Substitutions in an antibody Fv directed at an RNA polymerase alpha C-terminal domain protein

The target is a bacterial protein containing an RNA polymerase alpha subunit C-terminal domain: MYSTPETDMTFDKYDEMRLHMAKLFSASIIDFDIPMRIAIPLDNAGIRRIGDLVKLTRKDLLKVRRLGGKGADEVGKILDRFGLSLGMAVE

The starting Fv is: VH: EVQLVESGGGLVQPGGSLRLSCAASGFTFSSSAMHWVRQAPGKGLEWVASIAISIGLTSYADSVKGRFTISADTSKNTAYLQMNSLRAEDTAVYYCARDGDDDDDDDDENDYDLFAYWGQGTLVTVSS VL: DIQMTQSPSSLSASVGDRVTITCRASQSVEDYVAWYQQKPGKAPKLLIYSASTLQSGVPSRFSGSRSGTDFTLTISSLQPEDFATYYCQQYYKMPLTFGQGTKVEIK

Predicted starting complex, target first:
């Protein structure tokens, strides 16, 4: 048996954070409690994962048909509730 | 002209099942959001379930979650509400309703979650 | 869940009266409020959406307004066909919720 858990504790926390963010970014938008007025335009535009969404700026969202400026602002508010924002680096 | 016709209501015992249908015409069904709203005798309106047909997104009121299933068949232009494990408090007139979105207008409004068009309702009575 | 609290529960009014019905949301719903009219034995009918936008075909005596989380439906001069029950509804987020209704009766 080997005993490496203690030396891995800080590294495990960074790995846990990276795995959590990767899991969050790969999650489908429609699995969240998101109104149809947001979910439908995003899905029609091919924006289906949280990671796809957070990469976008507000300017990018204004190009999404039938989302509108109010809808783009609501996306920002929804992301804020999860500790996320628009314009994030994802990778 | 938008038309919604509900059917499938009736008398059922507690614990029983019913399937309601909402036959739709006069609009593009596959791009619509469809809803079920119920009204117990002498009471107010209660939202039950919704489906965004194009993306298959469904939502349910807590009072029916796990017991009711909303679905749609685009080949028949029909929405369904499968109701299982029925209880006395499910006794109501059930309306189907369509969103207010009008894809034919140059309108930026996002009104998928409101009820612009309604059927005439079908009565479900859950009683011993 | 967002609660919509209507007041009054009922009111009596005469033809020609100005009628005001209030609906309070338990938290911000922005302008995502609709108003419906329902007559006995009939399905509800949409009157107002986006707090203040009149649905096509609805008489101009109906209007809606918002102040914060307080929403108001106003009938400027009540007509005989306006005796009905009125419901507000928020569609800001799921679950969609209605107010308990306001019955408008002949005085």
């Amino acid at each position: 048996m080997y005993s490496t858990p203690e030396t891995d504790m800080t590294f495990d926390k960074y790995d846990e954070m990276r795995l959590h963010m990767a899991k969050l970014f790969s999650a489908s938008i429609i699995d969240f409690d998101i109104p149809m007025r947001i979910a439908i335009p995003l899905d029609n535009a091919g924006i289906r994962r949280i990671g796809d969404l957070v990469k976008l700026t507000r300017k990018d969202l204004l190009k999404v048909r039938r989302l509108g400026g109010k809808g783009a602002d609501e996306v920002g508010k929804i992301l804020d509730r999860f500790g996320l924002s628009l314009g994030m680096a994802v990778e | 002209e938008v038309q919604l016709v509900e059917s499938g209501g009736g008398l059922v015992q507690p614990g029983g099942s019913l399937r309601l249908s909402c036959a739709a015409s006069g609009f593009t069904f596959s791009s619509s959001a469809m809803h079920w709203v119920r009204q117990a005798p002498g009471k107010g309106l209660e939202w039950v379930a919704s489906i965004a047909i194009s993306i298959g997104l469904t939502s349910y009121a807590d009072s029916v979650k796990g017991r009711f299933t909303i679905s749609a068949d685009t080949s028949k232009n029909t929405a369904y509400l499968q109701m299982n494990s029925l209880r006395a408090e499910d006794t109501a007139v059930y309306y189907c309703a369509r969103d207010g979105d009008d894809d034919d207008d140059d309108d930026d409004e996002n009104d998928y979650d409101l009820f612009a068009y309604w059927g005439q309702g079908t009565l479900v009575t859950v009683s011993s | 869940d967002i609660q919509m609290t209507q007041s009054p529960s009922s009111l009596s009014a005469s033809v020609g009266d100005r009628v005001t019905i209030t609906c309070r949301a338990s938290q911000s719903v922005e302008d995502y409020v609709a108003w419906y009219q329902q007559k006995p034995g009939k399905a509800p009918k949409l009157l107002i959406y986006s707090a203040s936008t009149l649905q096509s075909g609805v008489p101009s005596r109906f209007s809606g307004s918002r102040s914060g989380t307080d929403f108001t439906l106003t009938i400027s001069s009540l007509q005989p066909e306006d005796f009905a029950t009125y419901y507000c509804q928020q569609y800001y987020k799921m679950p969609l919720t209605f107010g308990q209704g306001t019955k408008v009766e002949i005085k």

The site combines a hydrophobic patch (Ile30, Met36, Ala39, Ile40) with basic residues (Arg37, Arg66, Lys70). Antibody residues carry H: or L: for the heavy or light chain and are numbered sequentially along it; target residues have no prefix. Each trial modifies the parent, the best design so far, and is compared with it. Every structure and outcome here comes from computation, not from an assay.

1. H:E109D/L:E30D shortens two acidic side chains. H:Glu109 grazes Arg66, while L:Glu30 pairs with Lys77 but lies near the like-charged Glu74. The result is a predicted gain, and the variant becomes the parent. L:Asp30 now packs and forms a salt bridge with Lys70, still near Glu74, and H:Asp109 changes little. The new pairing may help, though neither substitution is tested alone.

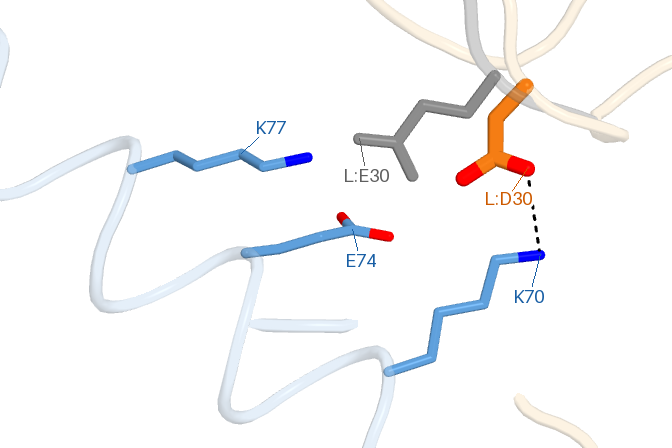
L:E30D, with the old side chain gray, the new one orange, and target residues Lys70, Glu74 and Lys77 blue. Each close-up shows one of several predicted models, with close polar atoms joined by dashes; a bond that most other predictions lack is treated as absent in the text.

2. H:I55V/H:Y112M alters two residues on the hydrophobic patch. H:Ile55, in CDR-H2, lies against Ile30, Ala39, Ile40 and Asp43; H:Tyr112, in CDR-H3, covers Met36, Arg37 and Ile40. By the model, the variant is far less likely to bind. No reliable complex emerges, perhaps because a shorter branch and a missing ring leave the patch poorly covered.

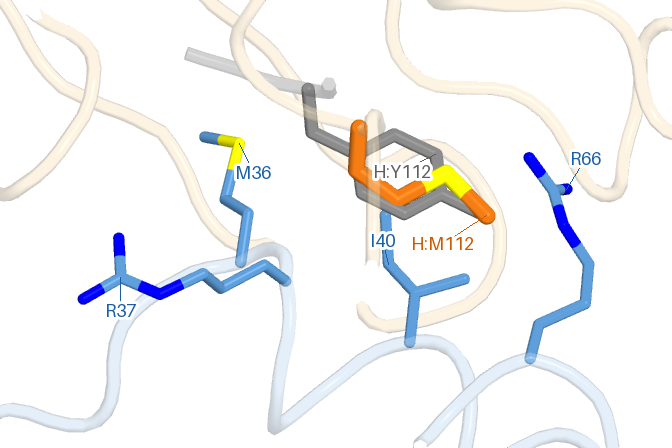
H:Y112M beside Met36, Arg37, Ile40 and Arg66.

3. In H:L57W/H:D99N/H:D108E, the CDR-H2 leucine only skims Ile30, Ile34, Met36 and Ala39, and neither aspartate has a lasting contact. The set is predicted to be helpful and is carried forward. H:Trp57 packs against Ile30, Ile34 and Met36 and hydrogen-bonds to the backbone of Phe32 and Ile34. H:Asn99 stays clear, H:Glu108 brushes Arg66 and Gly68, and H:Asp102 replaces H:Asp101 in pairing with Arg66. The broad indole plausibly fills the patch better, although its contribution is not isolated.

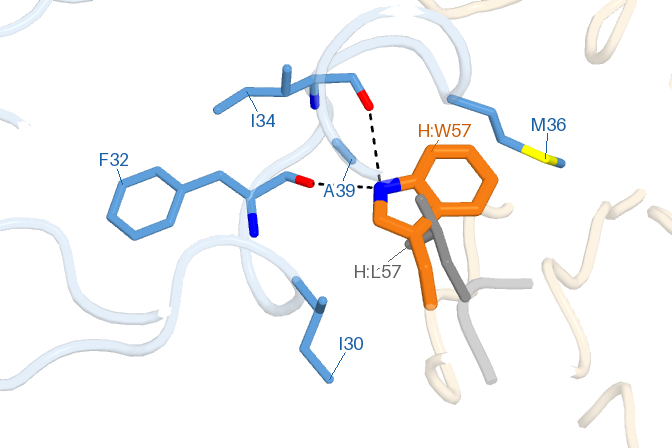
H:L57W among Ile30, Phe32, Ile34, Met36 and Ala39.

4. H:S50F/H:S59P/L:Y92F removes three hydroxyls. H:Ser50 sits at the edge of Met36, H:Ser59 hydrogen-bonds to Asp33, and L:Tyr92 bonds to Glu74 and, through its backbone, to Arg37. A large predicted loss follows, with no dependable placement on the target. Crowding at H:50 or a proline in the CDR-H2 strand may distort the binding surface.

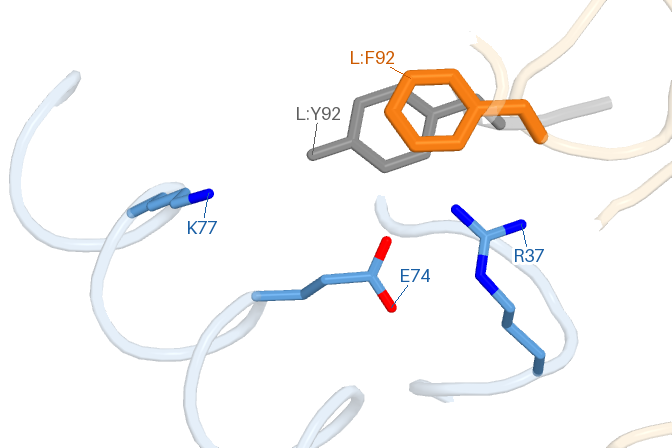
L:Y92F with Arg37, Glu74 and Lys77.

5. H:S50R/H:G56L enlarges two small CDR-H2 residues that lightly touch Met36 and Ile30, respectively. The pair is predicted to be very harmful. The complex is too uncertain to inspect, but arginine may not fit beside Met36, and the loop may need glycine's flexibility.

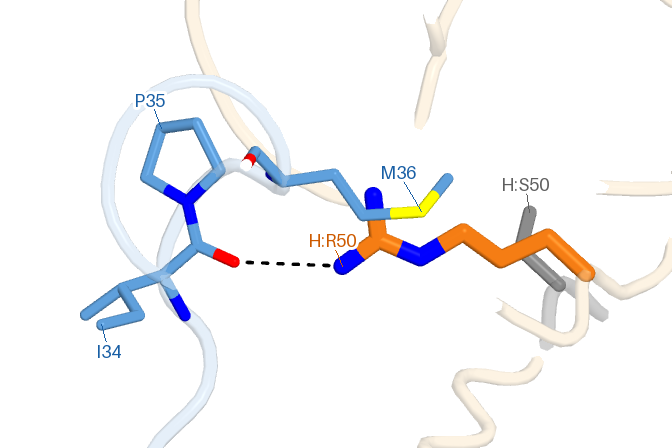
H:S50R near Ile34, Pro35 and Met36.

6. H:E108D/H:D109E exchanges neighbouring CDR-H3 acids. H:Glu108 brushes Arg66 and Gly68, and H:Asp109 shares a backbone hydrogen bond with Arg66. Predicted binding is essentially unchanged, so the parent stays. That bond disappears while H:Asp107 gains a salt bridge to Arg65, suggesting that this acidic loop can trade one contact for another.

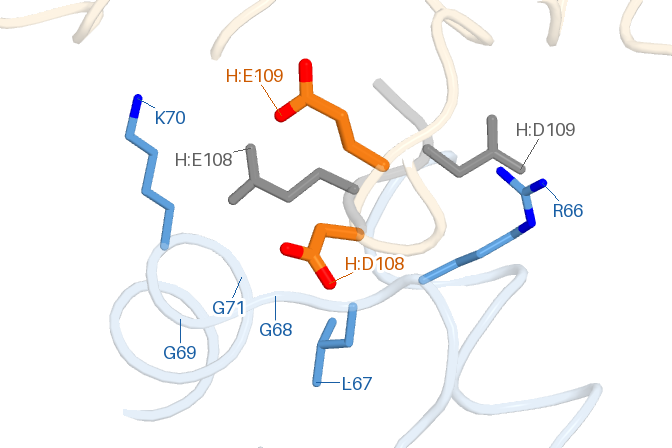
H:E108D/H:D109E along the target segment from Arg66 to Gly71.

7. H:D113P/L:D30Y/L:K93R spans three loops. H:Asp113 rests on Met36 and hydrogen-bonds to its backbone, L:Asp30 pairs with Lys70, and L:Lys93 lies near Arg81. The predicted loss is large, and no trustworthy arrangement is found. Proline lacks aspartate's hydrogen-bonding groups and tyrosine cannot form the salt bridge, so either could contribute.

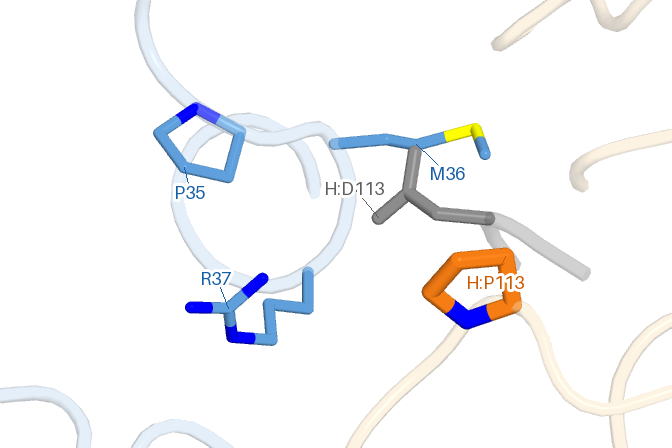
H:D113P beside Pro35, Met36 and Arg37.

8. In H:A52D/H:D104E/L:Y92V, the alanine nestles against Met36 and Ile40, the aspartate skims Arg65 and Arg66, and the tyrosine engages Arg37 and Glu74. The model finds this variant much less likely to bind and cannot place it with confidence. Burying a carboxylate against hydrophobic side chains is a likely cost, though losing the CDR-L3 ring may also matter.

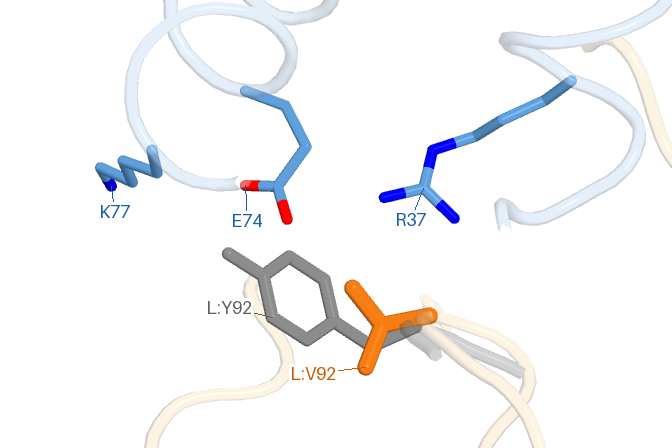
L:Y92V with Arg37, Glu74 and Lys77.

9. H:I55T/H:D109E/L:Y32D changes the isoleucine on the hydrophobic patch, the aspartate bonded to the Arg66 backbone, and the CDR-L1 tyrosine lying against Arg37. Together they are predicted to be strongly harmful. H:Thr55 retains packing only with Asp43, and H:Trp57 loses its bonds to the target backbone. L:Asp32 forms a salt bridge with Arg37, which apparently cannot make up for the lost nonpolar contact.

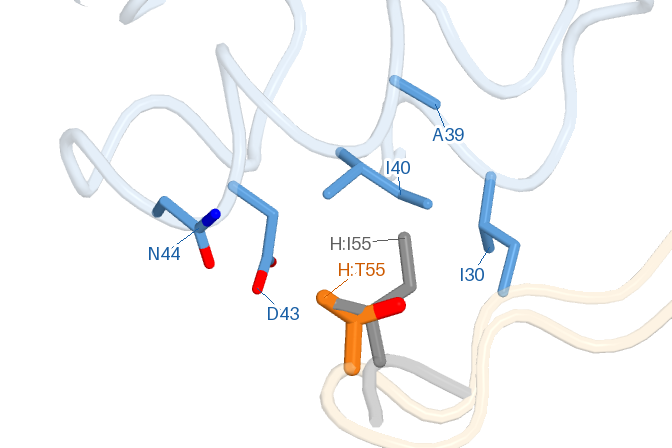
H:I55T among Ile30, Ala39, Ile40 and Asp43.

10. H:S50N/H:D107S/H:E108D replaces residues with only marginal contacts, the serine to Met36 and the acids around Arg66 and Gly68. The outcome is a large predicted loss, without a credible complex. The parent's contacts do not explain it, although all three variants that enlarge H:Ser50 fare badly, hinting at limited room there.

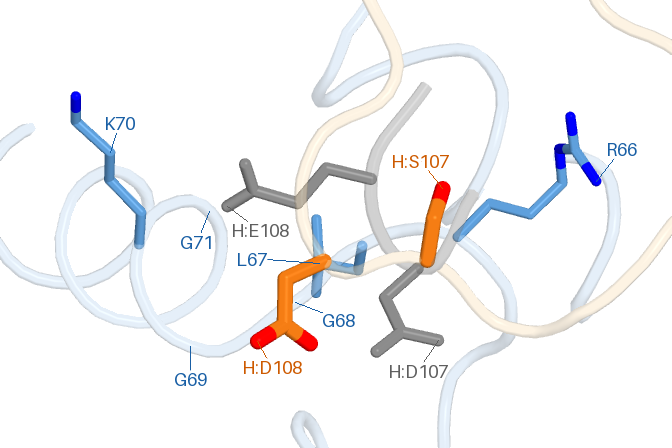
H:D107S/H:E108D along the target segment from Arg66 to Gly71.

11. In H:Y112L/L:Y32Q/L:M94N, the heavy-chain tyrosine covers Met36 and Ile40, the light-chain tyrosine meets Arg37, and the methionine lies against Asp33 and Pro35. Binding becomes less likely, by the model. H:Leu112 keeps both partners, but L:Gln32 scarcely reaches Arg37 and L:Asn94 loses contact. Poorer packing around Arg37 is one plausible cause.

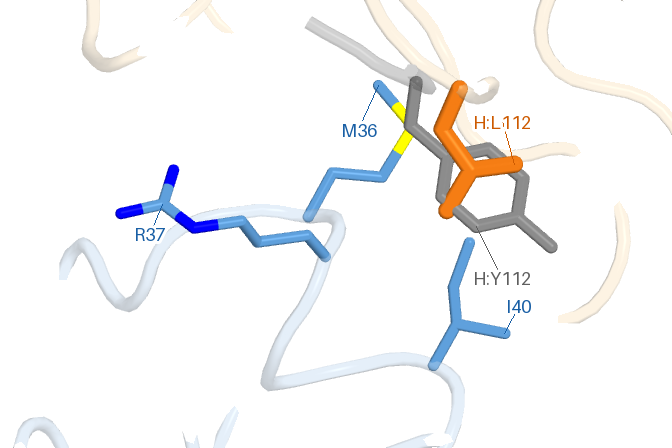
H:Y112L beside Met36, Arg37 and Ile40.

12. H:I55E/H:D104L replaces the isoleucine spanning Ile30, Ala39, Ile40 and Asp43, and an aspartate at the fringe of Arg65 and Arg66. The pair is predicted to be harmful. H:Glu55 packs only against Ile40, H:Leu104 grazes Arg66, and H:Trp57 again loses its backbone partners. As with valine and threonine, the likely problem is poorer coverage of the patch, here with added charge near Asp43.

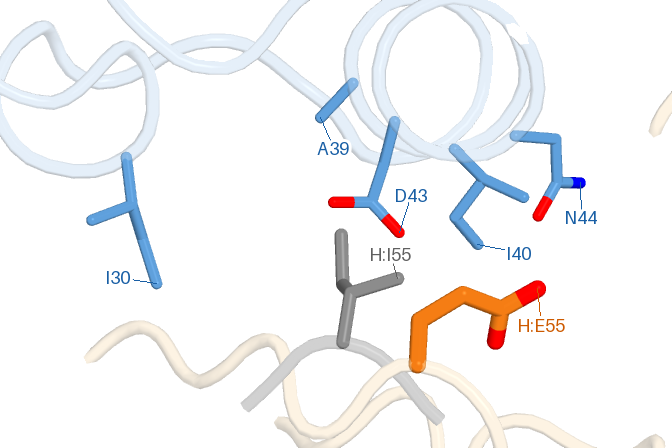
H:I55E among Ile30, Ala39, Ile40 and Asp43.

13. H:T58I/L:M94S changes a threonine just reaching Asp33 and the methionine against Asp33 and Pro35. The variant is more likely to bind, by the model, and becomes the parent. Neither new residue holds a steady contact, H:Trp57 gives up its Phe32 bond and Ile34 packing, and H:Ser59 releases Asp33. The contacts do not explain the gain, but those lost appear dispensable.

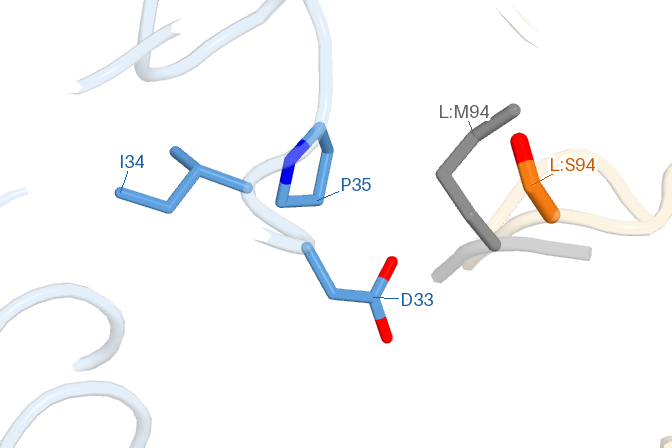
L:M94S near Asp33, Ile34 and Pro35.

14. H:D111Y/H:L114V alters two CDR-H3 residues without persistent target contacts. The pair is predicted to be harmless but brings no gain, and is not kept. Neither replacement engages the target, which may explain the tolerance, although H:Asp107 loses a backbone bond to Arg66 and H:Asp113 its packing against Met36.

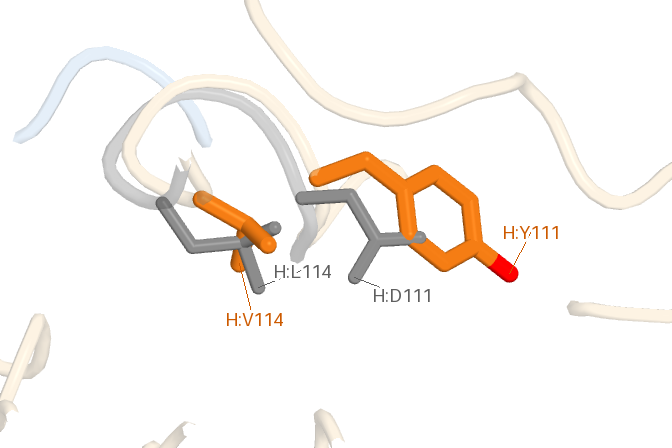
H:D111Y/H:L114V, with no target residue close enough to draw.

15. H:Y112R/L:Y32D/L:Y92L replaces three tyrosines. H:Tyr112 covers Met36 and Ile40, L:Tyr32 hydrogen-bonds to Arg37 and lies against it and Lys70, and the L:Tyr92 backbone bonds to Arg37. A severe predicted loss results, leaving the binding mode unresolved. Together the substitutions probably strip away packing surface, and H:Arg112 may also repel Arg37.

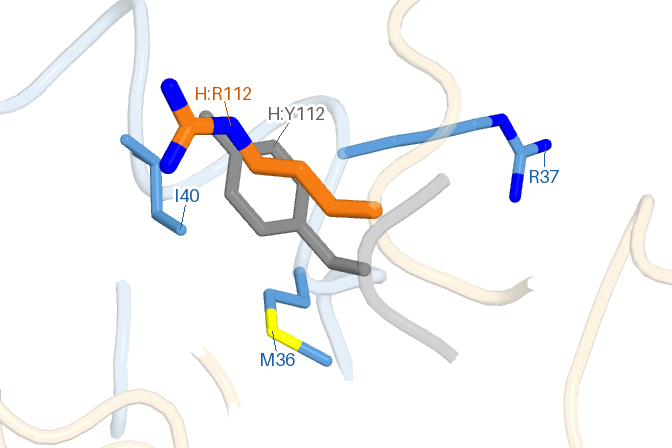
H:Y112R beside Met36, Arg37 and Ile40.

16. In H:D102W/H:D106E/L:Y92F, the first aspartate forms a salt bridge with Arg66, the second bonds to it through the backbone, and the tyrosine backbone holds Arg37. Predicted binding stays about level, and the parent is retained. H:Trp102 packs against Arg66, perhaps compensating for the lost charge pair, while H:Glu106 only grazes it. L:Phe92 keeps the Arg37 bond, so the hydroxyl seems unnecessary, which points to the heavy-chain substitutions in trial 4.

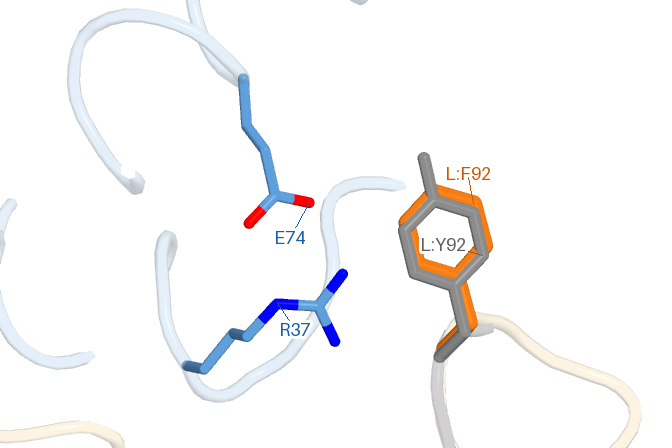
L:Y92F with Arg37 and Glu74.

The best design is that of trial 13, carrying H:L57W/H:T58I/H:D99N/H:D108E/H:E109D and L:E30D/L:M94S. By the model it is far more likely to bind than the starting Fv, with moderate confidence in its interface.

Its sequence is: VH: EVQLVESGGGLVQPGGSLRLSCAASGFTFSSSAMHWVRQAPGKGLEWVASIAISIGWISYADSVKGRFTISADTSKNTAYLQMNSLRAEDTAVYYCARNGDDDDDDDEDNDYDLFAYWGQGTLVTVSS VL: DIQMTQSPSSLSASVGDRVTITCRASQSVDDYVAWYQQKPGKAPKLLIYSASTLQSGVPSRFSGSRSGTDFTLTISSLQPEDFATYYCQQYYKSPLTFGQGTKVEIK

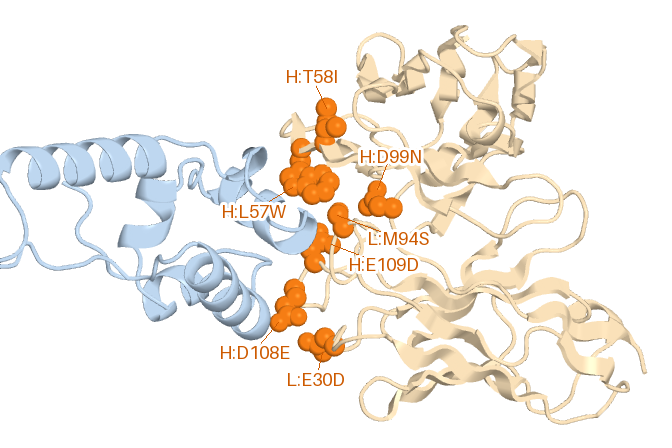
The final complex, with the target pale blue, the binder pale orange, and side chains that differ from the start as orange spheres.

The predictions favor nonpolar coverage of Ile30, Met36, Ala39 and Ile40: a small residue at H:52, isoleucine at H:55, and aromatic rings at H:57 and H:112. Around Arg37 they favor tyrosine at L:32 and backbone hydrogen bonds from L:91 and L:92, with either tyrosine or phenylalanine serving at L:92. A short acid at L:30 suits Lys70, and serine suffices at L:94. The acidic CDR-H3 loop holds Arg66 through salt bridges and backbone bonds while tolerating some variation.

The predictions disfavor charged or polar replacements on the hydrophobic patch, larger residues at H:50, proline at H:59 or H:113, and loss of the ring at L:32 or H:112. Because every trial combines substitutions, each of these preferences remains an inference.